# Nanobody design against a STAS domain-containing protein from Desulfobacterales

Target sequence: MAKARKNPSKKVIKPGQEIISSRADNLRKALYKTSEEGVKDLFLDFAEVKTVDPVGLAVIIAAHNTLKNAGGKLTLINVSDEFFNLFRTMQLDRHVELQQIAKTPSR

Starting nanobody, numbered sequentially: QVQLVETGGGLVQPGGSLRLSCTASGFISSNDPVTWYRQAPGKQRELVAVIVLGIGLINYTDSVRGRFTISRDNTKNMVYLQMNSLKPEDTAVYYCNVNLGISWGQGTQVTVSS

Predicted complex (target, then binder):
């Protein structure tokens, strides 16, 4: 048996510093391309993200809904405390899985 | 897959008003983003307004803010775009979209001309 790839249905997308209306179309196209490739577990990496506007948020929610309808899942990873709190206040965590940046375990 | 039909377009004078409607063939969850886009001749399709009812999210592109209002009647599977103070630059085919999908309906033509 050939050495298996990690998981061909998993993919990580790094949207850059801004998830905003002016960049929403490029992100939307990238998300639909992953659906065409058969990706079931999609991760959106927030490590470099500094800004999300309401249109960007709508893109994230739309990707979640699209993946869920296709039997997949969207997870936001490396979410800062600031964004985690914002998204919980907006109840986004009820729809999309959020994984915060790992914290120092000094506590 | 939900089918969407846009209606309510027409010819109006500058300063006039129109109300566009988006009728869905199937259920749209309150958590599904619904958007209005427009495409003027020779231009790229652009986002105009978005609503995600379940989290209270509403936003507009800057050129229509204060003039257009997106709304949704969840009980009727209807989404609306109220367009006031129309300008010639609002002339376009208007499309509604669910979950920012890549498939488009026929849209509804809005023409603002004196």

All structures and binding outcomes here are computed predictions, not measurements.

## 1. Position 100

Replacing the nanobody's leucine 100 with phenylalanine, in CDR3, gives a large predicted gain. Leu100 packs against the target's Arg28, Val59 and Ala62; Phe100 keeps these and adds Ala58. The broader ring probably covers this mostly nonpolar helical surface better. This becomes the best design so far.

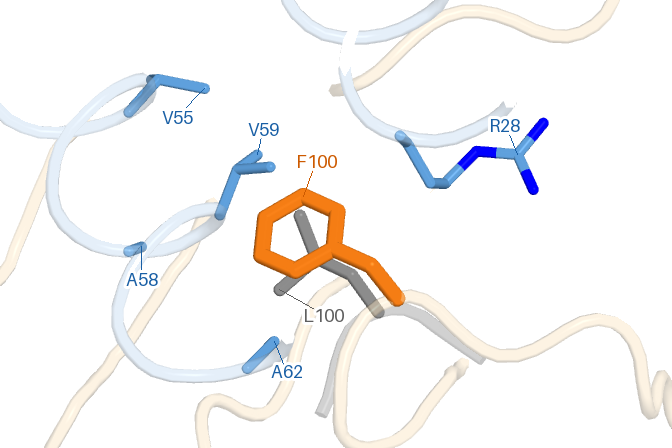
Leucine 100 to phenylalanine beside target Arg28, Ala58, Val59 and Ala62, with the old side chain gray, the new one orange and target residues blue. Dashes in these pictures mark polar contacts in a single prediction; the text goes by what most predictions agree on, which may be fewer bonds.

## 2. Positions 33 and 57

Changing proline 33 to phenylalanine and leucine 57 to tryptophan greatly reduces predicted binding. In CDR1, Pro33 rests on the target's Ala58, Ile61 and Ala62, while Leu57 in CDR2 meets target Pro54 and Leu57. The candidate has no reliable placement, perhaps because these sites lack room for large rings.

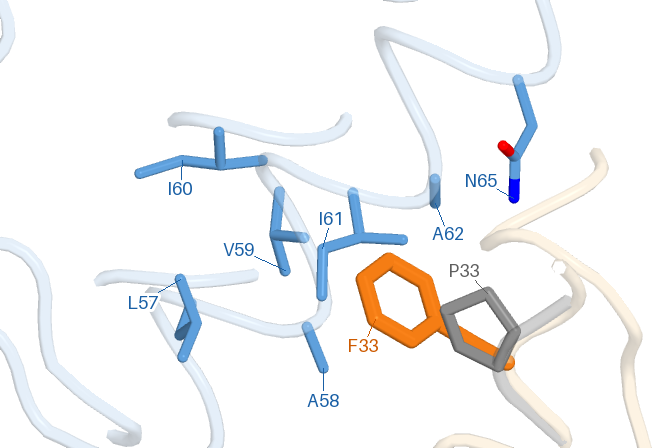
Proline 33 to phenylalanine, overlaid on the earlier pose, near target Ala58, Ile61 and Ala62.

## 3. Positions 33 and 99

Proline 33 to valine with asparagine 99 to glutamate produces a large predicted loss. The candidate cannot be positioned confidently. Asn99, in CDR3, normally packs on target Ala62 and hydrogen-bonds to Asn65. Either a charge there or the loss of proline's rigidity could be responsible.

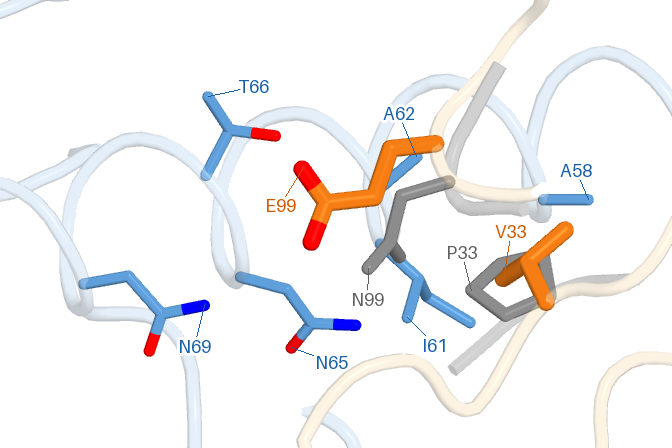
Proline 33 to valine and asparagine 99 to glutamate, overlaid on the earlier pose, near target Ala62 and Asn65.

## 4. Positions 99 and 101

With asparagine 99 to serine and glycine 101 to leucine, the predicted effect is strongly negative. Again the binding geometry is uncertain. Serine may be too short to reach target Asn65, and Gly101, which only grazes target Arg28, may provide flexibility that CDR3 needs.

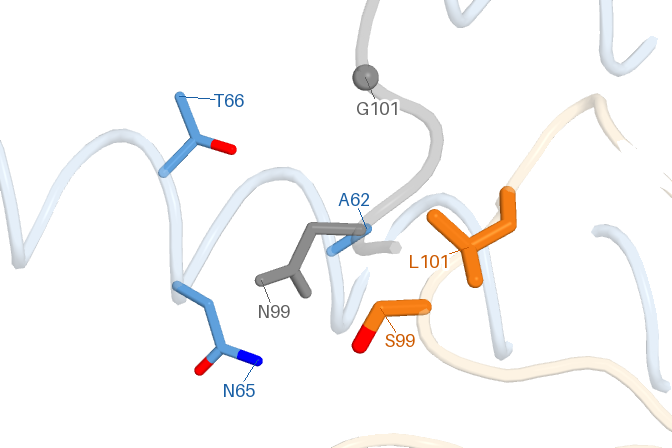
Asparagine 99 to serine and glycine 101 to leucine, with target Ala62, Asn65 and Thr66.

## 5. Positions 50 and 55

The candidate with valine 50 to asparagine and isoleucine 55 to methionine, both in CDR2, is inferior by the score. Met55 packs against target Ile61, Leu92 and His95, where Ile55 only skims Ile61 and Met90. However, Asn50 places a polar group beside target Ala58, and the nanobody's Leu57 leaves target Pro54. These costs may outweigh the added packing.

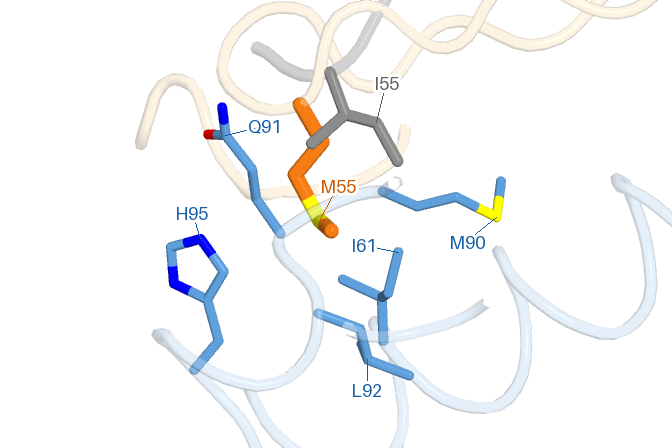
Isoleucine 55 to methionine among target Ile61, Met90, Leu92 and His95.

## 6. Positions 55 and 100

Pairing isoleucine 55 to methionine with phenylalanine 100 to glutamate brings a large predicted loss. Met55 reaches target Ile61 and His95, and Glu100 forms a salt bridge with target Arg28. Yet the carboxylate also lies over nonpolar Ala58, Val59 and Ala62, where shedding water is probably costly. The nanobody's Pro33 and Leu57 lose some of their packing too.

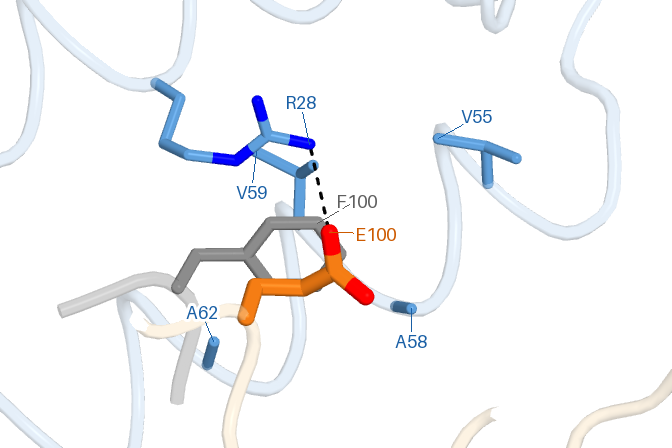
Phenylalanine 100 to glutamate beside target Arg28, Ala58, Val59 and Ala62.

## 7. Positions 31 and 52

Predicted binding is improved by asparagine 31 to isoleucine and valine 52 to isoleucine. Ile31, in CDR1, retains the backbone hydrogen bond to target Asn65 and adds packing on Ile61 and His95. Ile52, in CDR2, settles against target Ala58 and Ile61, which valine hardly reaches. Better burial of Ile61 plausibly outweighs contacts lost by the nanobody's Asn59 and Phe100. Both replacements are carried forward.

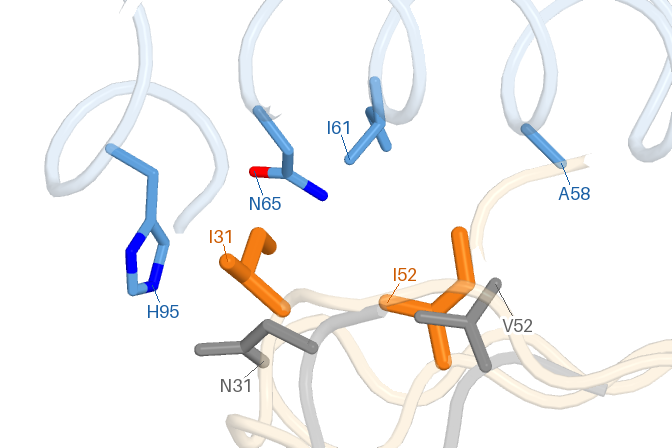
Asparagine 31 to isoleucine and valine 52 to isoleucine near target Ala58, Ile61, Asn65 and His95.

## 8. Position 34

Valine 34 to threonine, in CDR1, gives a predicted loss. Neither side chain touches the target consistently, and Phe100 even regains target Ala62, so the contacts offer no explanation. The hydroxyl may disturb the nanobody's own packing.

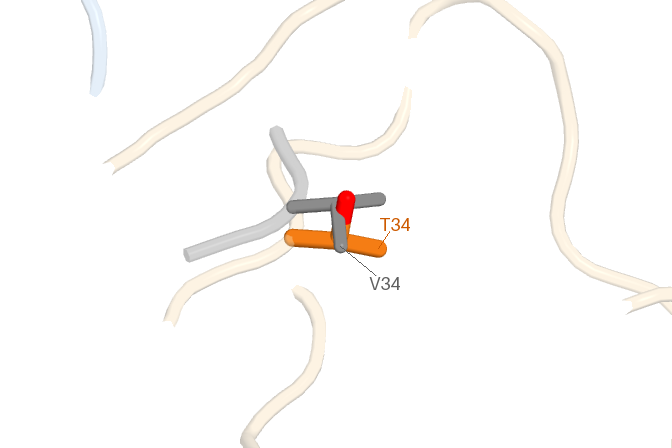
Valine 34 to threonine, with no target residue close enough to draw.

## 9. Positions 53 and 54

For leucine 53 to isoleucine with glycine 54 to alanine, in CDR2, the predicted effect is negative. Position 53 stays off the target. Ala54 gains packing and a backbone hydrogen bond at target His95, which glycine only brushes. Meanwhile Ile31 loses target Ile61, Asn65 and His95, possibly the greater cost.

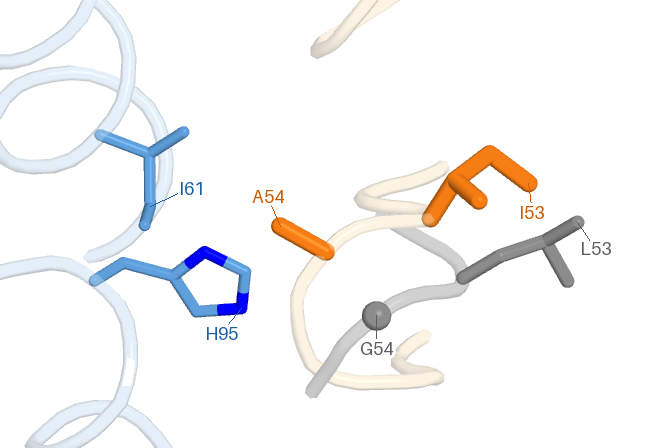
Glycine 54 to alanine and leucine 53 to isoleucine near target Ile61 and His95.

## 10. Positions 32, 54 and 55

Aspartate 32 to asparagine, glycine 54 to glutamate and isoleucine 55 to threonine together reduce predicted binding sharply. The pose shifts, position 32 in CDR1 loses its hydrogen bond to target Asn65, and Glu54 scarcely meets His95. Thr55 gives up the packing that Ile55 now has on target Met90 and Leu92, a greasy patch probably unsuited to a small polar group.

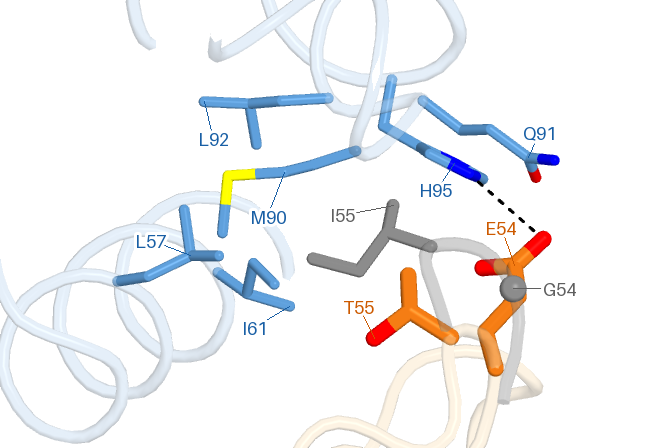
Isoleucine 55 to threonine and glycine 54 to glutamate near target Met90, Leu92 and His95.

## 11. Positions 31, 52 and 53

A predicted loss follows isoleucine 31 to asparagine, isoleucine 52 to valine and leucine 53 to serine. The two reversions weaken packing on target Ala58, Ile61 and His95, although Phe100 and Ile102 gain contacts. This supports the isoleucine pair, though Ser53, away from the target, could also contribute.

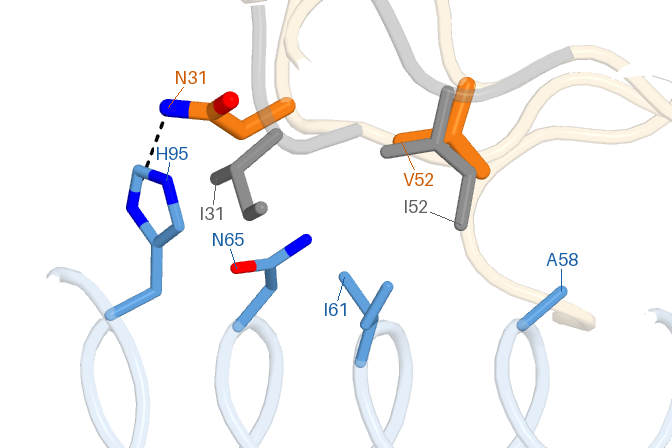
Isoleucine 31 to asparagine and isoleucine 52 to valine beside target Ala58, Ile61 and His95.

## 12. Positions 31, 57 and 102

Combining isoleucine 31 to tyrosine, leucine 57 to methionine and isoleucine 102 to tyrosine yields a candidate inferior by the score. Tyr31 keeps target Asn65 and His95 but loses Ile61, and Met57 trades target Leu57 for Ala58. In CDR3, Tyr102 adds packing on target Arg28 and Tyr32, apparently too little to compensate.

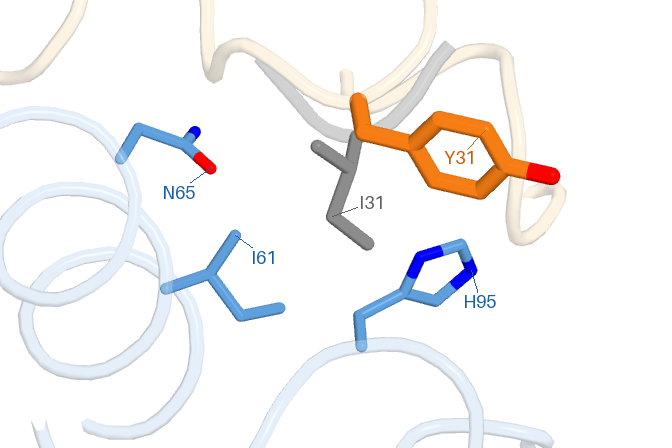
Isoleucine 31 to tyrosine near target Ile61, Asn65 and His95.

## 13. Positions 32, 54 and 102

Aspartate 32 to glutamate, glycine 54 to alanine and isoleucine 102 to proline give a predicted gain. Glu32 gives up the hydrogen bond to target Asn65, and Pro102 has no lasting target contact. Ala54 packs on target His95, this time without displacing Ile31. Asn99 gains hydrogen bonds to target Thr66 and the Ala62 backbone, and Phe100 recovers Ala62, suggesting a better-seated CDR3. No single replacement can be credited, and all three are carried forward.

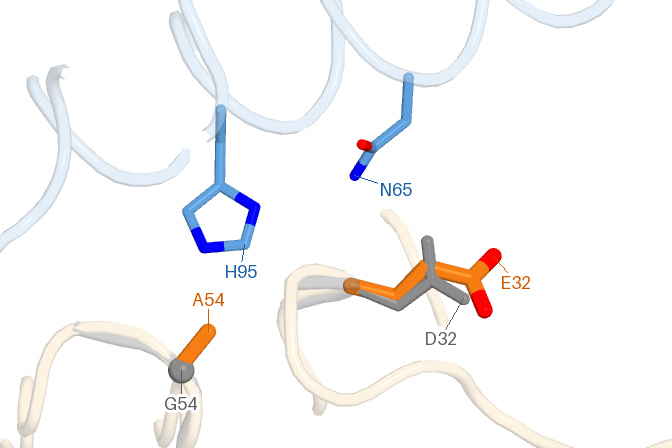
Glycine 54 to alanine and aspartate 32 to glutamate near target Asn65 and His95.

## 14. Positions 32, 99 and 100

Predicted binding is much reduced by glutamate 32 to aspartate, asparagine 99 to aspartate and phenylalanine 100 to leucine. Asp32 and Asp99 both hydrogen-bond to target Asn65, but Ile31's backbone bond to it disappears. Asp99 loses target Ala62 and Thr66, plausibly because it lacks asparagine's donor group. Leu100 meets the same residues as phenylalanine with less surface.

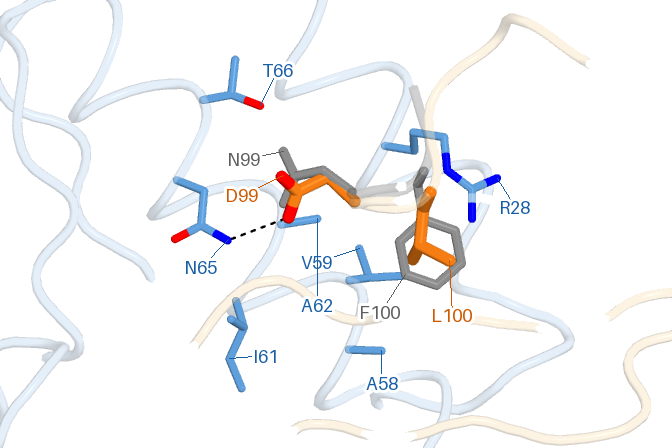
Phenylalanine 100 to leucine and asparagine 99 to aspartate beside target Val59, Ala62, Asn65 and Thr66.

## 15. Positions 31 and 32

Isoleucine 31 to asparagine with glutamate 32 to aspartate has a strongly negative predicted effect. Asp32 restores a hydrogen bond to target Asn65, but Asn31 no longer packs on Ile61. In CDR2, Ala54 loses target His95, and Ile55 loses Met90 and Leu92. The recovered bond seems a poor exchange for this packing.

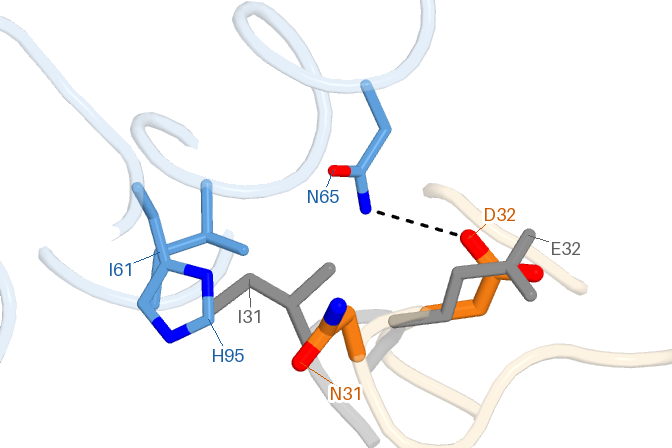
Isoleucine 31 to asparagine and glutamate 32 to aspartate near target Ile61, Asn65 and His95.

## 16. Positions 52 and 55

Changing isoleucine 52 to threonine and isoleucine 55 to leucine results in a predicted loss. Thr52 leaves target Ile61 and only grazes Ala58. Leu55 swaps target Met90 for Ile61 while keeping Leu92, and Ala54 loses His95. The smaller, polar threonine may underfill its site, though the two effects cannot be separated.

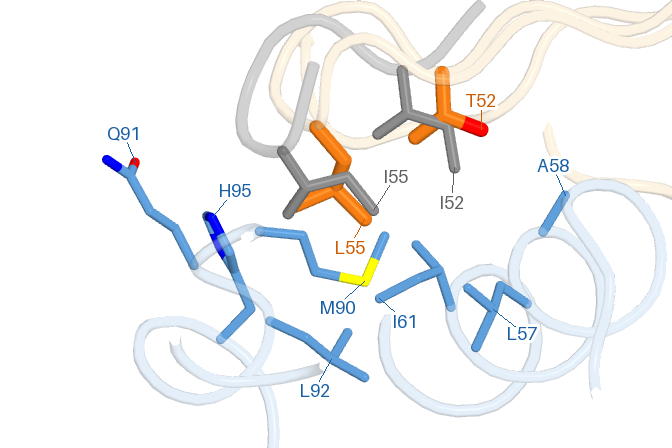
Isoleucine 55 to leucine and isoleucine 52 to threonine near target Ala58, Ile61, Met90 and Leu92.

## 17. Positions 31, 33 and 55

The candidate with isoleucine 31 to leucine, proline 33 to arginine and isoleucine 55 to alanine is far inferior by the score. No dependable pose emerges. Arginine would bring bulk and charge to proline's nonpolar site on target Ala58, Ile61 and Ala62, while alanine is probably too short to cover Met90 and Leu92.

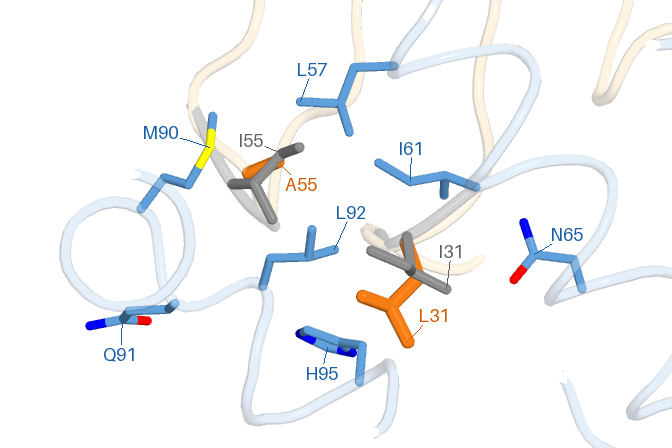
Isoleucine 55 to alanine and isoleucine 31 to leucine, overlaid on the earlier pose, near target Ile61, Met90, Leu92 and His95.

## The best design and what the target wants

Candidate 13 is the best overall, with a confidently modelled interface and a large predicted gain over the start. It carries the new residues Ile31, Glu32, Ile52, Ala54, Phe100 and Pro102.

Final sequence: QVQLVETGGGLVQPGGSLRLSCTASGFISSIEPVTWYRQAPGKQRELVAVIILAIGLINYTDSVRGRFTISRDNTKNMVYLQMNSLKPEDTAVYYCNVNFGPSWGQGTQVTVSS

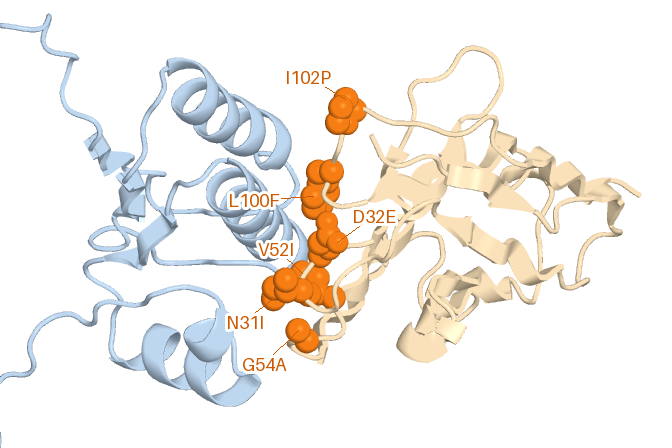
The final complex, with the target pale blue, the nanobody pale orange and side chains that differ from the start as orange spheres.

The predictions favor close nonpolar coverage of the target helix bearing Ala58, Val59, Ile61 and Ala62. The nanobody supplies this through an aromatic ring at 100, compact proline at 33 and isoleucines at 31 and 52. Around them, its Ala54 and Ile31 meet target His95, and its Ile55 covers Met90 and Leu92. Its Leu57, Asn59 and framework Leu47 lie on the target's Pro54, Val55 and Leu57.

The favored polar contacts are neutral: the Ile31 backbone bonds to target Asn65, and the Asn99 amide to Asn65, Thr66 and the Ala62 backbone. Every candidate replacing Pro33 or Asn99 suffers a large predicted loss, though always alongside other replacements.

The predictions argue against charged or polar side chains on the nonpolar patches, and against trading packing for a salt bridge to target Arg28 or another bond to Asn65. They also favor keeping the nanobody's Val34, even though it has no steady contact with the target.